Designing a minibinder against an AIG2-like family protein

The starting design was a helical minibinder of 79 residues, seated against a largely helical face of its target, an AIG2-like family protein from Symmachiella. All structures here were predicted, and every change in binding came from a computational assessment of those interfaces, with nothing measured.

The target: MQIFAYGSNMHTARLRARVSSAVPVGVGVVAQRRFVFHKRGLDGSGKADAFFTGAAEDRVWGVLFEIAAADKPVLDEFESVGVGYDDLTVEVELASGTMTEAVIYAARAEMLDVRLKPFCWYREFVLQGGRQHGLPADYLTDLSQFDVIRDADALRRQENWRLSGITNC

The starting binder: MKLTKEQAQKVLIRTLKQLSPVSVYKEEVDEFIKKFEEAIKNGEKYKLTKREKKIIERLFSFLDSEFILIRLIEILFNE

Here is the predicted structure of the unmutated complex.
Amino acid sequence: MQIFAYGSNMHTARLRARVSSAVPVGVGVVAQRRFVFHKRGLDGSGKADAFFTGAAEDRVWGVLFEIAAADKPVLDEFESVGVGYDDLTVEVELASGTMTEAVIYAARAEMLDVRLKPFCWYREFVLQGGRQHGLPADYLTDLSQFDVIRDADALRRQENWRLSGITNC
Amino acid sequence: MKLTKEQAQKVLIRTLKQLSPVSVYKEEVDEFIKKFEEAIKNGEKYKLTKREKKIIERLFSFLDSEFILIRLIEILFNE
């Protein structure tokens, strides 16, 4: 089955650590949605969302992954389905112009907080995942302009730096 | 859909194996994994110690997943 990753799950090694069957299929885009770091995390940071706007000019770029259907419940638990995110079926446009269906995890309305900012290491997983799969450079430049905060938990920050390969974030 | 017990076992072990090598708790986590894998192999229930639970909670707090560990503990260790 296909999932559409647009946030930190675009980072293949990060996604495979959660669901080992994950295999990238290709880059795609979902219309009428905007990328925002406004989903409330229990750690006080903003997490990624593909916020539905209905606007024709709004696009979220991401990566289609194939996963084993048996791994869907595992991914749902990592996404806290029914609490943090909802799983939705969306249409994804491939580079060929082909339309395909995939599952997206979109933030629940009660979890939105526009004042939150992502941890620097979290945004870096998004950026590295996008570079890894060749998302458009101008899109990744736009993502890099989101304000970030420093994770005050030094051990969590340091471990996520090692996992992402970044420093001084 | 809910995790099976087997899925929950695999998720816990895989996640700890990913986190252990870079953790200050490496030795304790590796020992837990060994004991837990042995209990699974022998069809035995594993009783999580308070120390083991604290360490695992600390490591899972490094993830950006909010409730996965609560779910895993319910499935694997809740008596």
């Amino acid at each position: 089955m296909q999932i559409f990753a647009y946030g930190s799950n675009m980072h293949t090694a990060r996604l495979r650590a959660r669901v080992s069957s994950a295999v990238p299929v290709g880059v795609g885009v979902v219309a009428q949605r905007r990328f925002v770091f406004h989903k409330r995390g229990l750690d006080g940071s903003g997490k990624a969302d593909a916020f539905f706007t209905g606007a024709a000019e709004d696009r979220v770029w991401g990566v289609l992954f194939e996963i084993a259907a048996a791994d869907k419940p595992v991914l749902d638990e990592f996404e806290s389905v029914g609490v943090g995110y909802d799983d939705l079926t969306v249409e994804v446009e491939l580079a060929s112009g082909t339309m395909t269906e995939a599952v997206i995890y979109a933030a629940r309305a009660e979890m939105l907080d526009v004042r939150l900012k992502p941890f620097c290491w979290y945004r870096e997983f998004v950026l590295q995942g996008g570079r890894q799969h060749g998302l458009p450079a101008d899109y990744l430049t736009d993502l890099s302009q989101f304000d970030v905060i420093r994770d005050a938990d030094a051990l969590r920050r340091q471990e996520n730096w090692r996992l992402s390969g970044i420093t001084n974030c | 859909m809910k995790l099976t017990k087997e899925q929950a076992q695999k998720v816990l072990i895989r996640t700890l194996k990913q986190l252990s090598p870079v953790s200050v708790y490496k030795e304790e986590v590796d020992e837990f994994i060994k004991k837990f894998e042995e209990a699974i192999k022998n069809g035995e229930k594993y009783k999580l110690t308070k120390r083991e639970k604290k360490i695992i909670e600390r490591l899972f707090s490094f993830l950006d997943s909010e409730f996965i560990l609560i779910r895993l503990i319910e499935i694997l260790f809740n008596e």

Binder residues L3, V11, S65 and I68 covered a mostly hydrophobic target patch formed by P73, V74, E77 and F78, while the binder's F67 lay against the target's L42, S80 and V83. On binder helix 3, F62 rested on target residues L155, R156 and E159, and R58 paired with the target's D153. From the loop between helices 3 and 4, the binder's D64 formed salt bridges with the target's R14 and R18. Each step mutated the best design so far and was judged against it.

1. V22Q replaced a binder loop valine that lay against the target's R162 and made a backbone hydrogen bond to it. The variant was predicted to bind far better, and V22Q was carried forward. The glutamine only grazed R162, but the binder's D64 gained a backbone hydrogen bond to the target's R18. The benefit may therefore have been indirect, through better seating elsewhere.

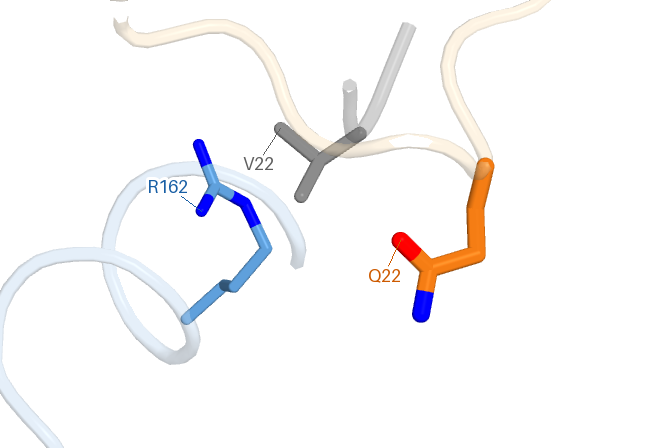
V22Q near target R162, with the old binder laid onto the new pose, the old side chain gray, the new one orange and the target blue. The close-ups each come from a single predicted structure, whose polar contacts are dashed; the text goes by what most predictions agree on, which may be fewer bonds.

2. T15I changed a helix 1 threonine that brushed the target's F78, and V24L a loop valine with no lasting target contact. Predicted binding was far worse. The isoleucine packed against F78, and the leucine reached target residues Q158, E159 and R162, but the binder shifted and its L3 and Q7 lost contacts with the target's P73, V74 and A70. The new contacts apparently came at the expense of more useful ones.

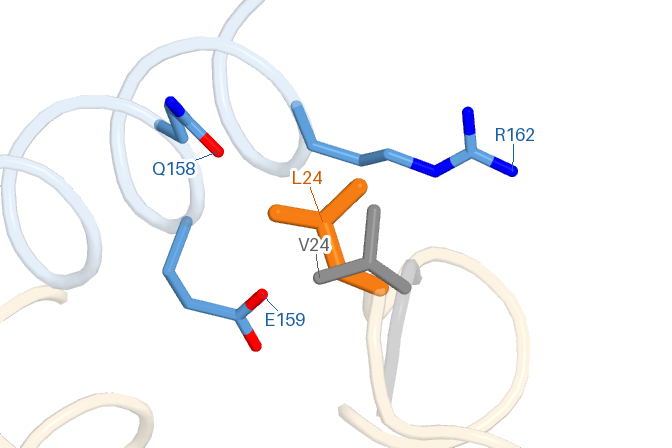
V24L with target Q158, E159 and R162, the old binder laid onto the new pose.

3. F62Q and I68L came together. The helix 3 phenylalanine had rested on the target's L155 and R156, with a backbone hydrogen bond to N160, and the helix 4 isoleucine on the target's E77 and F78. The pair was predicted to bind far worse. Both new residues kept those partners, so the contacts did not explain the loss.

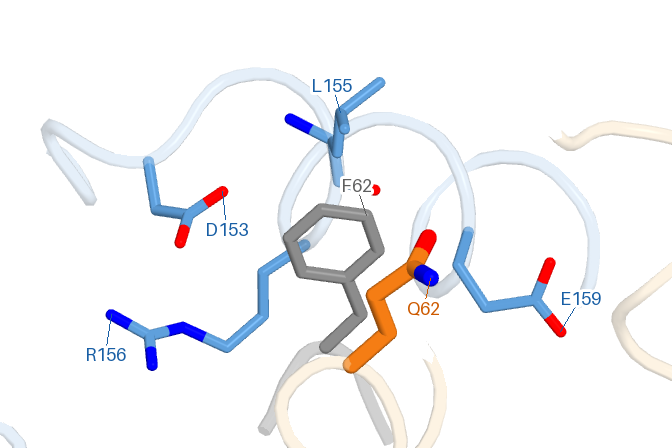
F62Q beside target D153, L155, R156 and E159.

4. F62Q was then made alone, taking the aromatic ring away from the target's L155 and R156. The model predicted worse binding. The binder adopted a different pose, in which the glutamine made only glancing contacts. A flexible, polar amide was probably a poor substitute for a broad ring lying on a leucine and the hydrocarbon stem of an arginine.

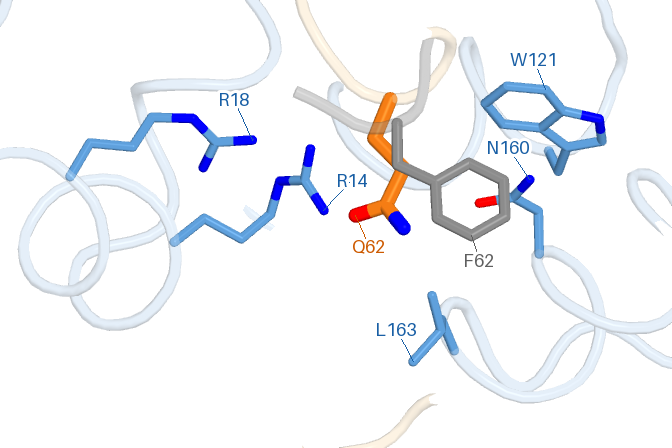
F62Q with target R14, R18, W121, N160 and L163, the old binder superposed on the new pose.

5. F67E put an acid on helix 4, where phenylalanine had covered the target's L42, S80 and V83. This design was expected to bind worse. The glutamate formed a salt bridge with the target's K39 and still touched V83, but the pose moved and the binder's M1 and L3 left the target's P73. An exposed charge pair, competing with water, likely could not repay the lost packing.

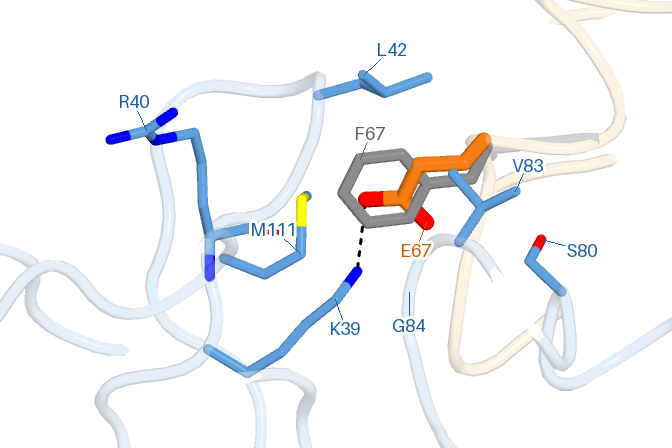
F67E near target K39, L42, S80 and V83, the old binder laid onto the new pose.

6. I68L, on its own, moved a branch in the side chain that sat on the target's E77 and F78. Binding was predicted to be far worse. The binder could no longer be placed reliably, leaving no contacts to interpret. Since the two residues are equal in size and similarly hydrophobic, shape seemed to matter here.

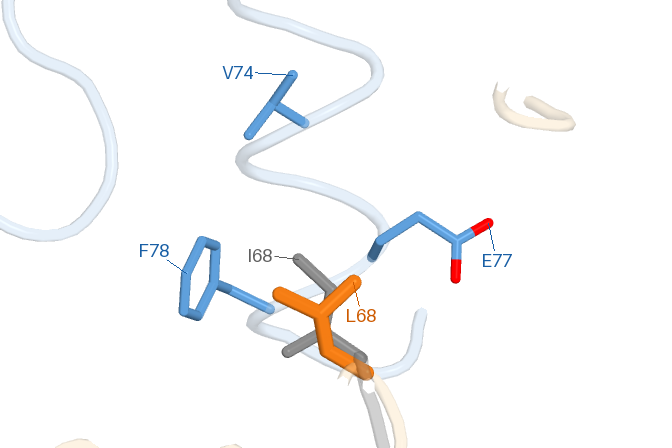
I68L beside target V74, E77 and F78.

7. V11I added one carbon to a helix 1 residue nestled against the target's V74 and F78. The result was far worse predicted binding. Isoleucine kept both partners, yet the binder shifted, and its M1 and L3 lost their hold around the target's P73 and V74. Valine may already have filled the available space.

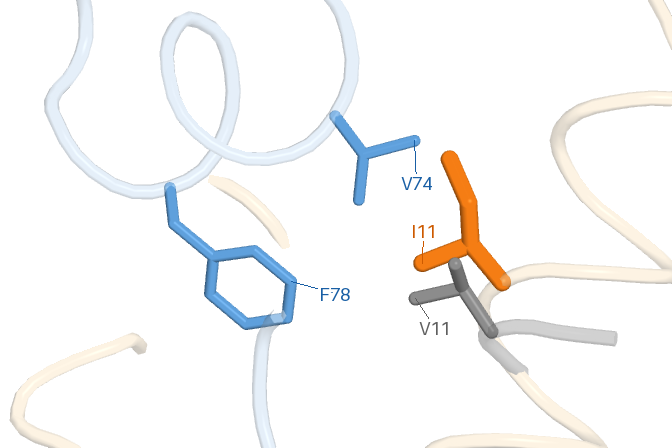
V11I against target V74 and F78.

8. T15I was combined with F67E, altering the threonine at the edge of the target's F78 and the ring on its L42, S80 and V83. The combination was predicted to bind far worse. Isoleucine met F78 and glutamate paired with the target's K39, while the binder's N-terminus again lost contacts. F67E alone had cost less, suggesting that the bulkier residue at position 15 added a penalty.

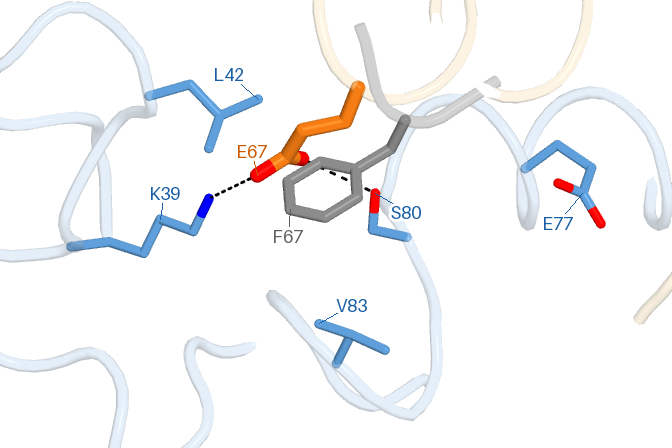
F67E among target K39, L42, E77, S80 and V83.

9. E66P replaced a glutamate near the start of helix 4 that leaned on the target's L42. Predicted binding was about the same, and the mutation was not kept. Proline still touched L42, and the binder gained some packing elsewhere while its D64 lost the backbone hydrogen bond to the target's R18. The first turn of a helix often accommodates proline, which may explain the tolerance.

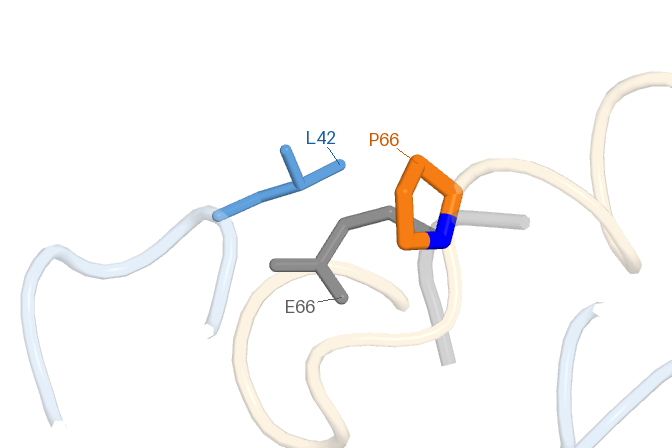
E66P next to target L42.

10. L19V shortened a loop residue that skimmed the target's E159, and R71P replaced a helix 4 arginine lying on the target's E77. The design was predicted to bind better, so both mutations joined V22Q in the best design so far. Valine lightly touched the target's E159 and R162, proline stayed on E77, and the binder's S61 gained a hydrogen bond to the target's R156. That bond may have helped, but neither mutation was tried alone, so neither could take the credit.

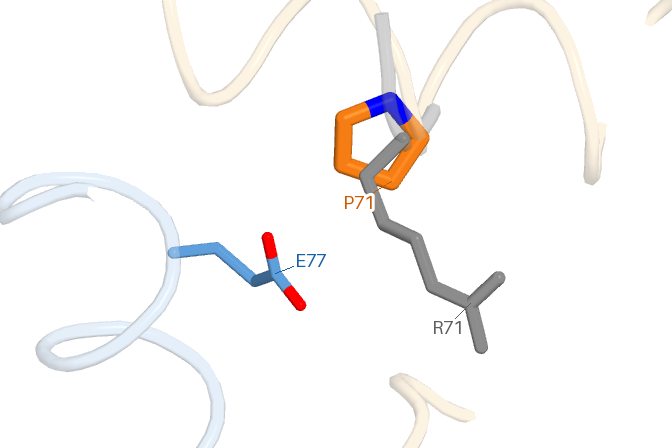
R71P next to target E77.

11. Q18K placed a positive charge on helix 1, where glutamine had made a backbone hydrogen bond to the target's R162. The prediction was for far worse binding. No dependable pose emerged. Repulsion from this arginine-rich part of the target was a plausible cause, though there were no contacts to confirm it.

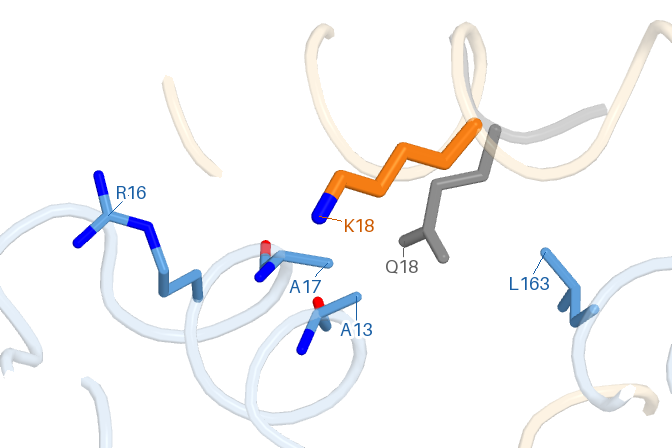
Q18K near target A13, R16, A17 and L163, the variant laid onto the earlier design's pose.

12. Q18K was paired with V24L, changing the glutamine bonded to the target's R162 and a loop valine that now brushed the target's L155. Together they were predicted to bind far worse. Lysine lay on the target's A17 without the R162 bond, and leucine packed against L155. The binder's S20 and S61 also lost hydrogen bonds to the target's E159 and R156, which likely outweighed the added packing.

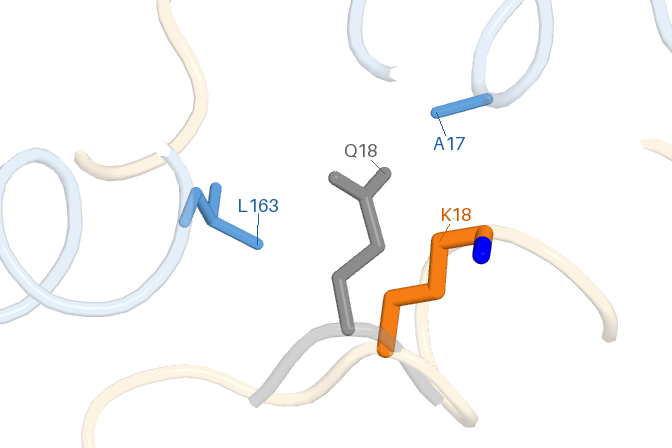
Q18K beside target A17 and L163.

13. V11I and F62Q altered two separate contacts, the valine on the target's V74 and F78 and the ring on its L155, R156 and E159. Modelled binding was far worse. The binder's position became uncertain. Each mutation had already been unfavorable alone, and disturbing both patches may have left too little to anchor it.

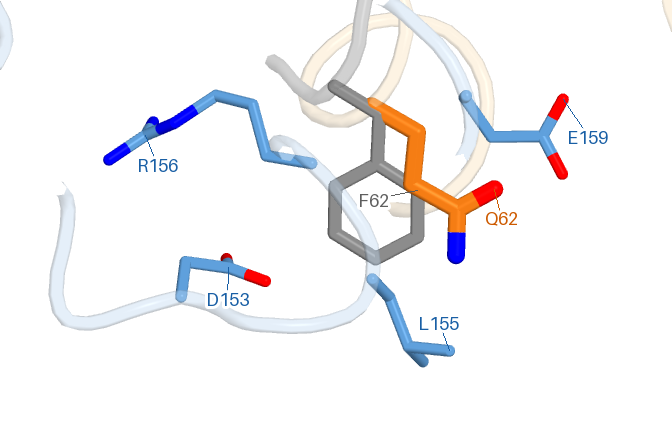
F62Q with target D153, L155, R156 and E159.

14. V24L alone lengthened the loop residue that just reached the target's L155. It was predicted to bind worse. Leucine made the same faint contact, so the interface offered no clear reason. The loop may simply have preferred the smaller, beta-branched valine.

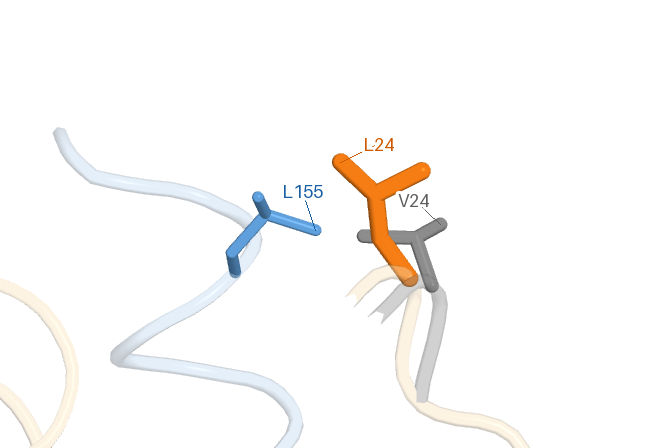
V24L near target L155.

15. V24L and F67E changed that same valine near the target's L155 and the phenylalanine on the target's L42 and S80. The computation pointed to worse binding. Leucine found no stable partner, while glutamate lay against L42 and S80. Both mutations had been unfavorable singly, and a carboxylate probably suited the surface of L42 less well than a ring.

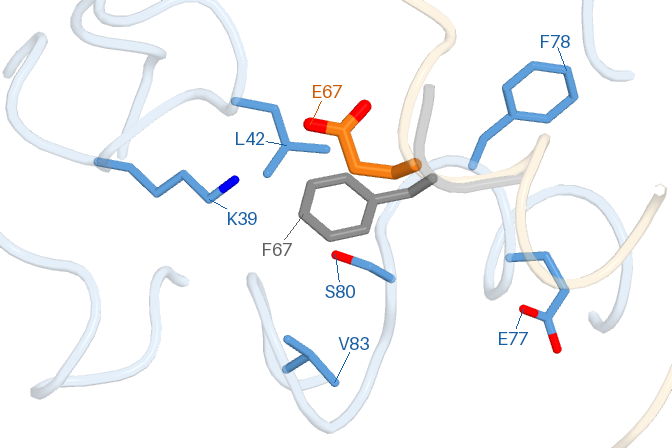
F67E among target K39, L42, E77, F78, S80 and V83.

16. Q18K and F62Q replaced the glutamine bonded to the target's R162 and the ring on its L155, R156 and E159. This variant was predicted to bind worse. Both positions kept their backbone hydrogen bonds, but packing on E159 disappeared, as did the salt bridge from the binder's D64 to the target's R18. Those losses may account for the decline. It was milder than with Q18K alone, so the effects did not simply add.

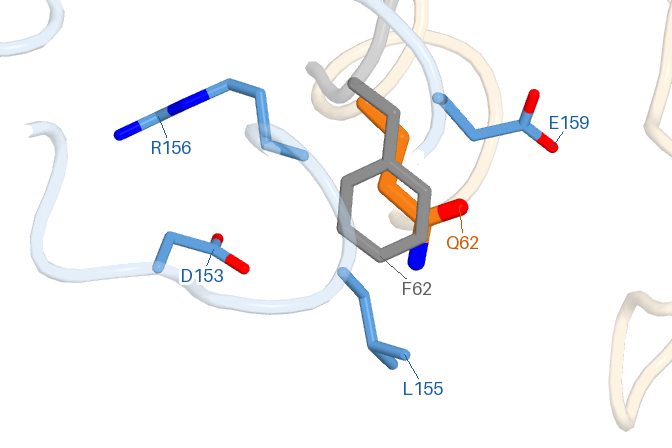
F62Q alongside target D153, L155, R156 and E159.

17. T15I and E66P changed the threonine grazing the target's F78 and the glutamate on its L42. The design was expected to bind far worse. Isoleucine packed against the target's A17 and F78, proline had no lasting contact, and the binder's S20 and S61 lost their hydrogen bonds to the target. Suspicion fell on T15I, because E66P alone had been neutral, although in an earlier design.

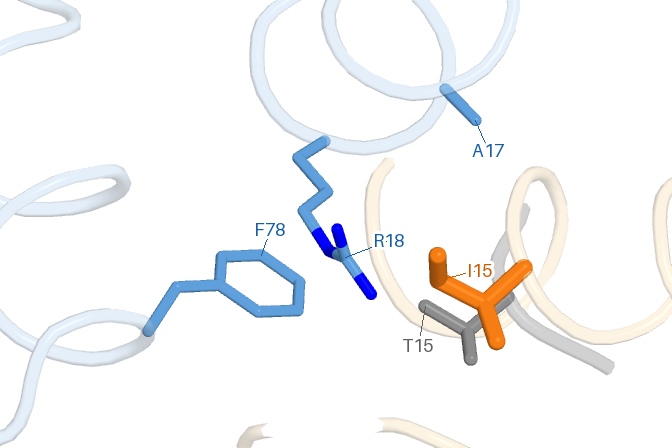
T15I beside target A17, R18 and F78.

18. L63Y and S65W put large aromatic residues on either side of the binder's D64. The leucine had made a backbone hydrogen bond to the target's R18, and the serine had sat against the target's F78. Predicted binding was far worse. The model found no trustworthy placement, perhaps because one or both rings crowded D64 out of its site.

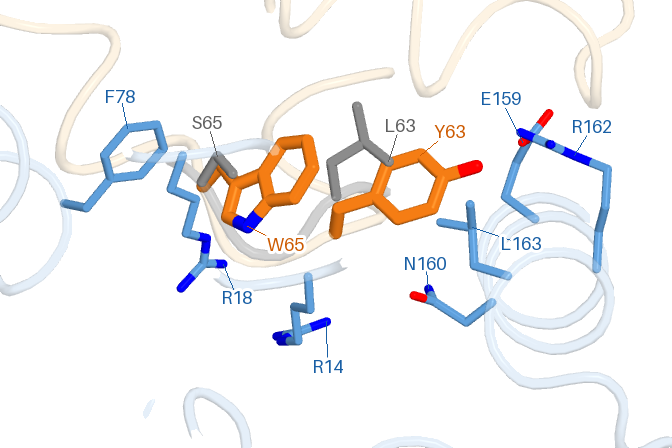
L63Y and S65W near target R14, R18, F78, E159, N160, R162 and L163, the variant laid onto the earlier design's pose.

The best design overall came from step 10 and carried L19V, V22Q and R71P. It was predicted to bind far better than the starting design, with a confidently modelled interface.

The final binder: MKLTKEQAQKVLIRTLKQVSPQSVYKEEVDEFIKKFEEAIKNGEKYKLTKREKKIIERLFSFLDSEFILIPLIEILFNE

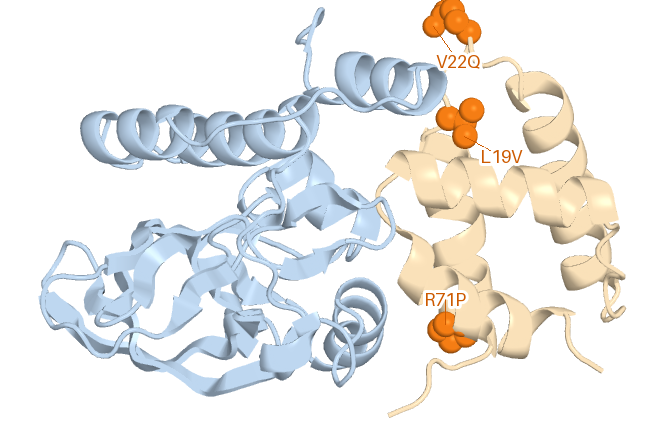
The final complex, with the target pale blue, the binder pale orange and the side chains that differ from the start shown as orange spheres.

For this target, the predictions favored an acidic residue flanked by closely fitted hydrophobic contacts. The binder's D64, never itself mutated, formed salt bridges with the target's R14, R18 and K47. Phenylalanine was preferred to the polar replacements tried at binder position 62, on the target's L155, R156 and E159, and at position 67, on its L42 and S80. The target patch around V74 and F78 favored exact shapes, with valine at binder position 11, isoleucine at 68, and the binder's M1 and L3 resting at its P73 end.

Around these contacts, the predictions favored neutral glutamine at binder positions 18 and 22, valine at 24, and V19 together with P71, with the hydrogen bonds from the binder's S20 and S61 intact. They disfavored lysine at 18, extra bulk at 11 or 24, every combination containing isoleucine at 15, and paired aromatics at 63 and 65. A new contact at the mutated residue was a poor guide, since the designs predicted to bind better were ones that also preserved the pose and the rest of the interface.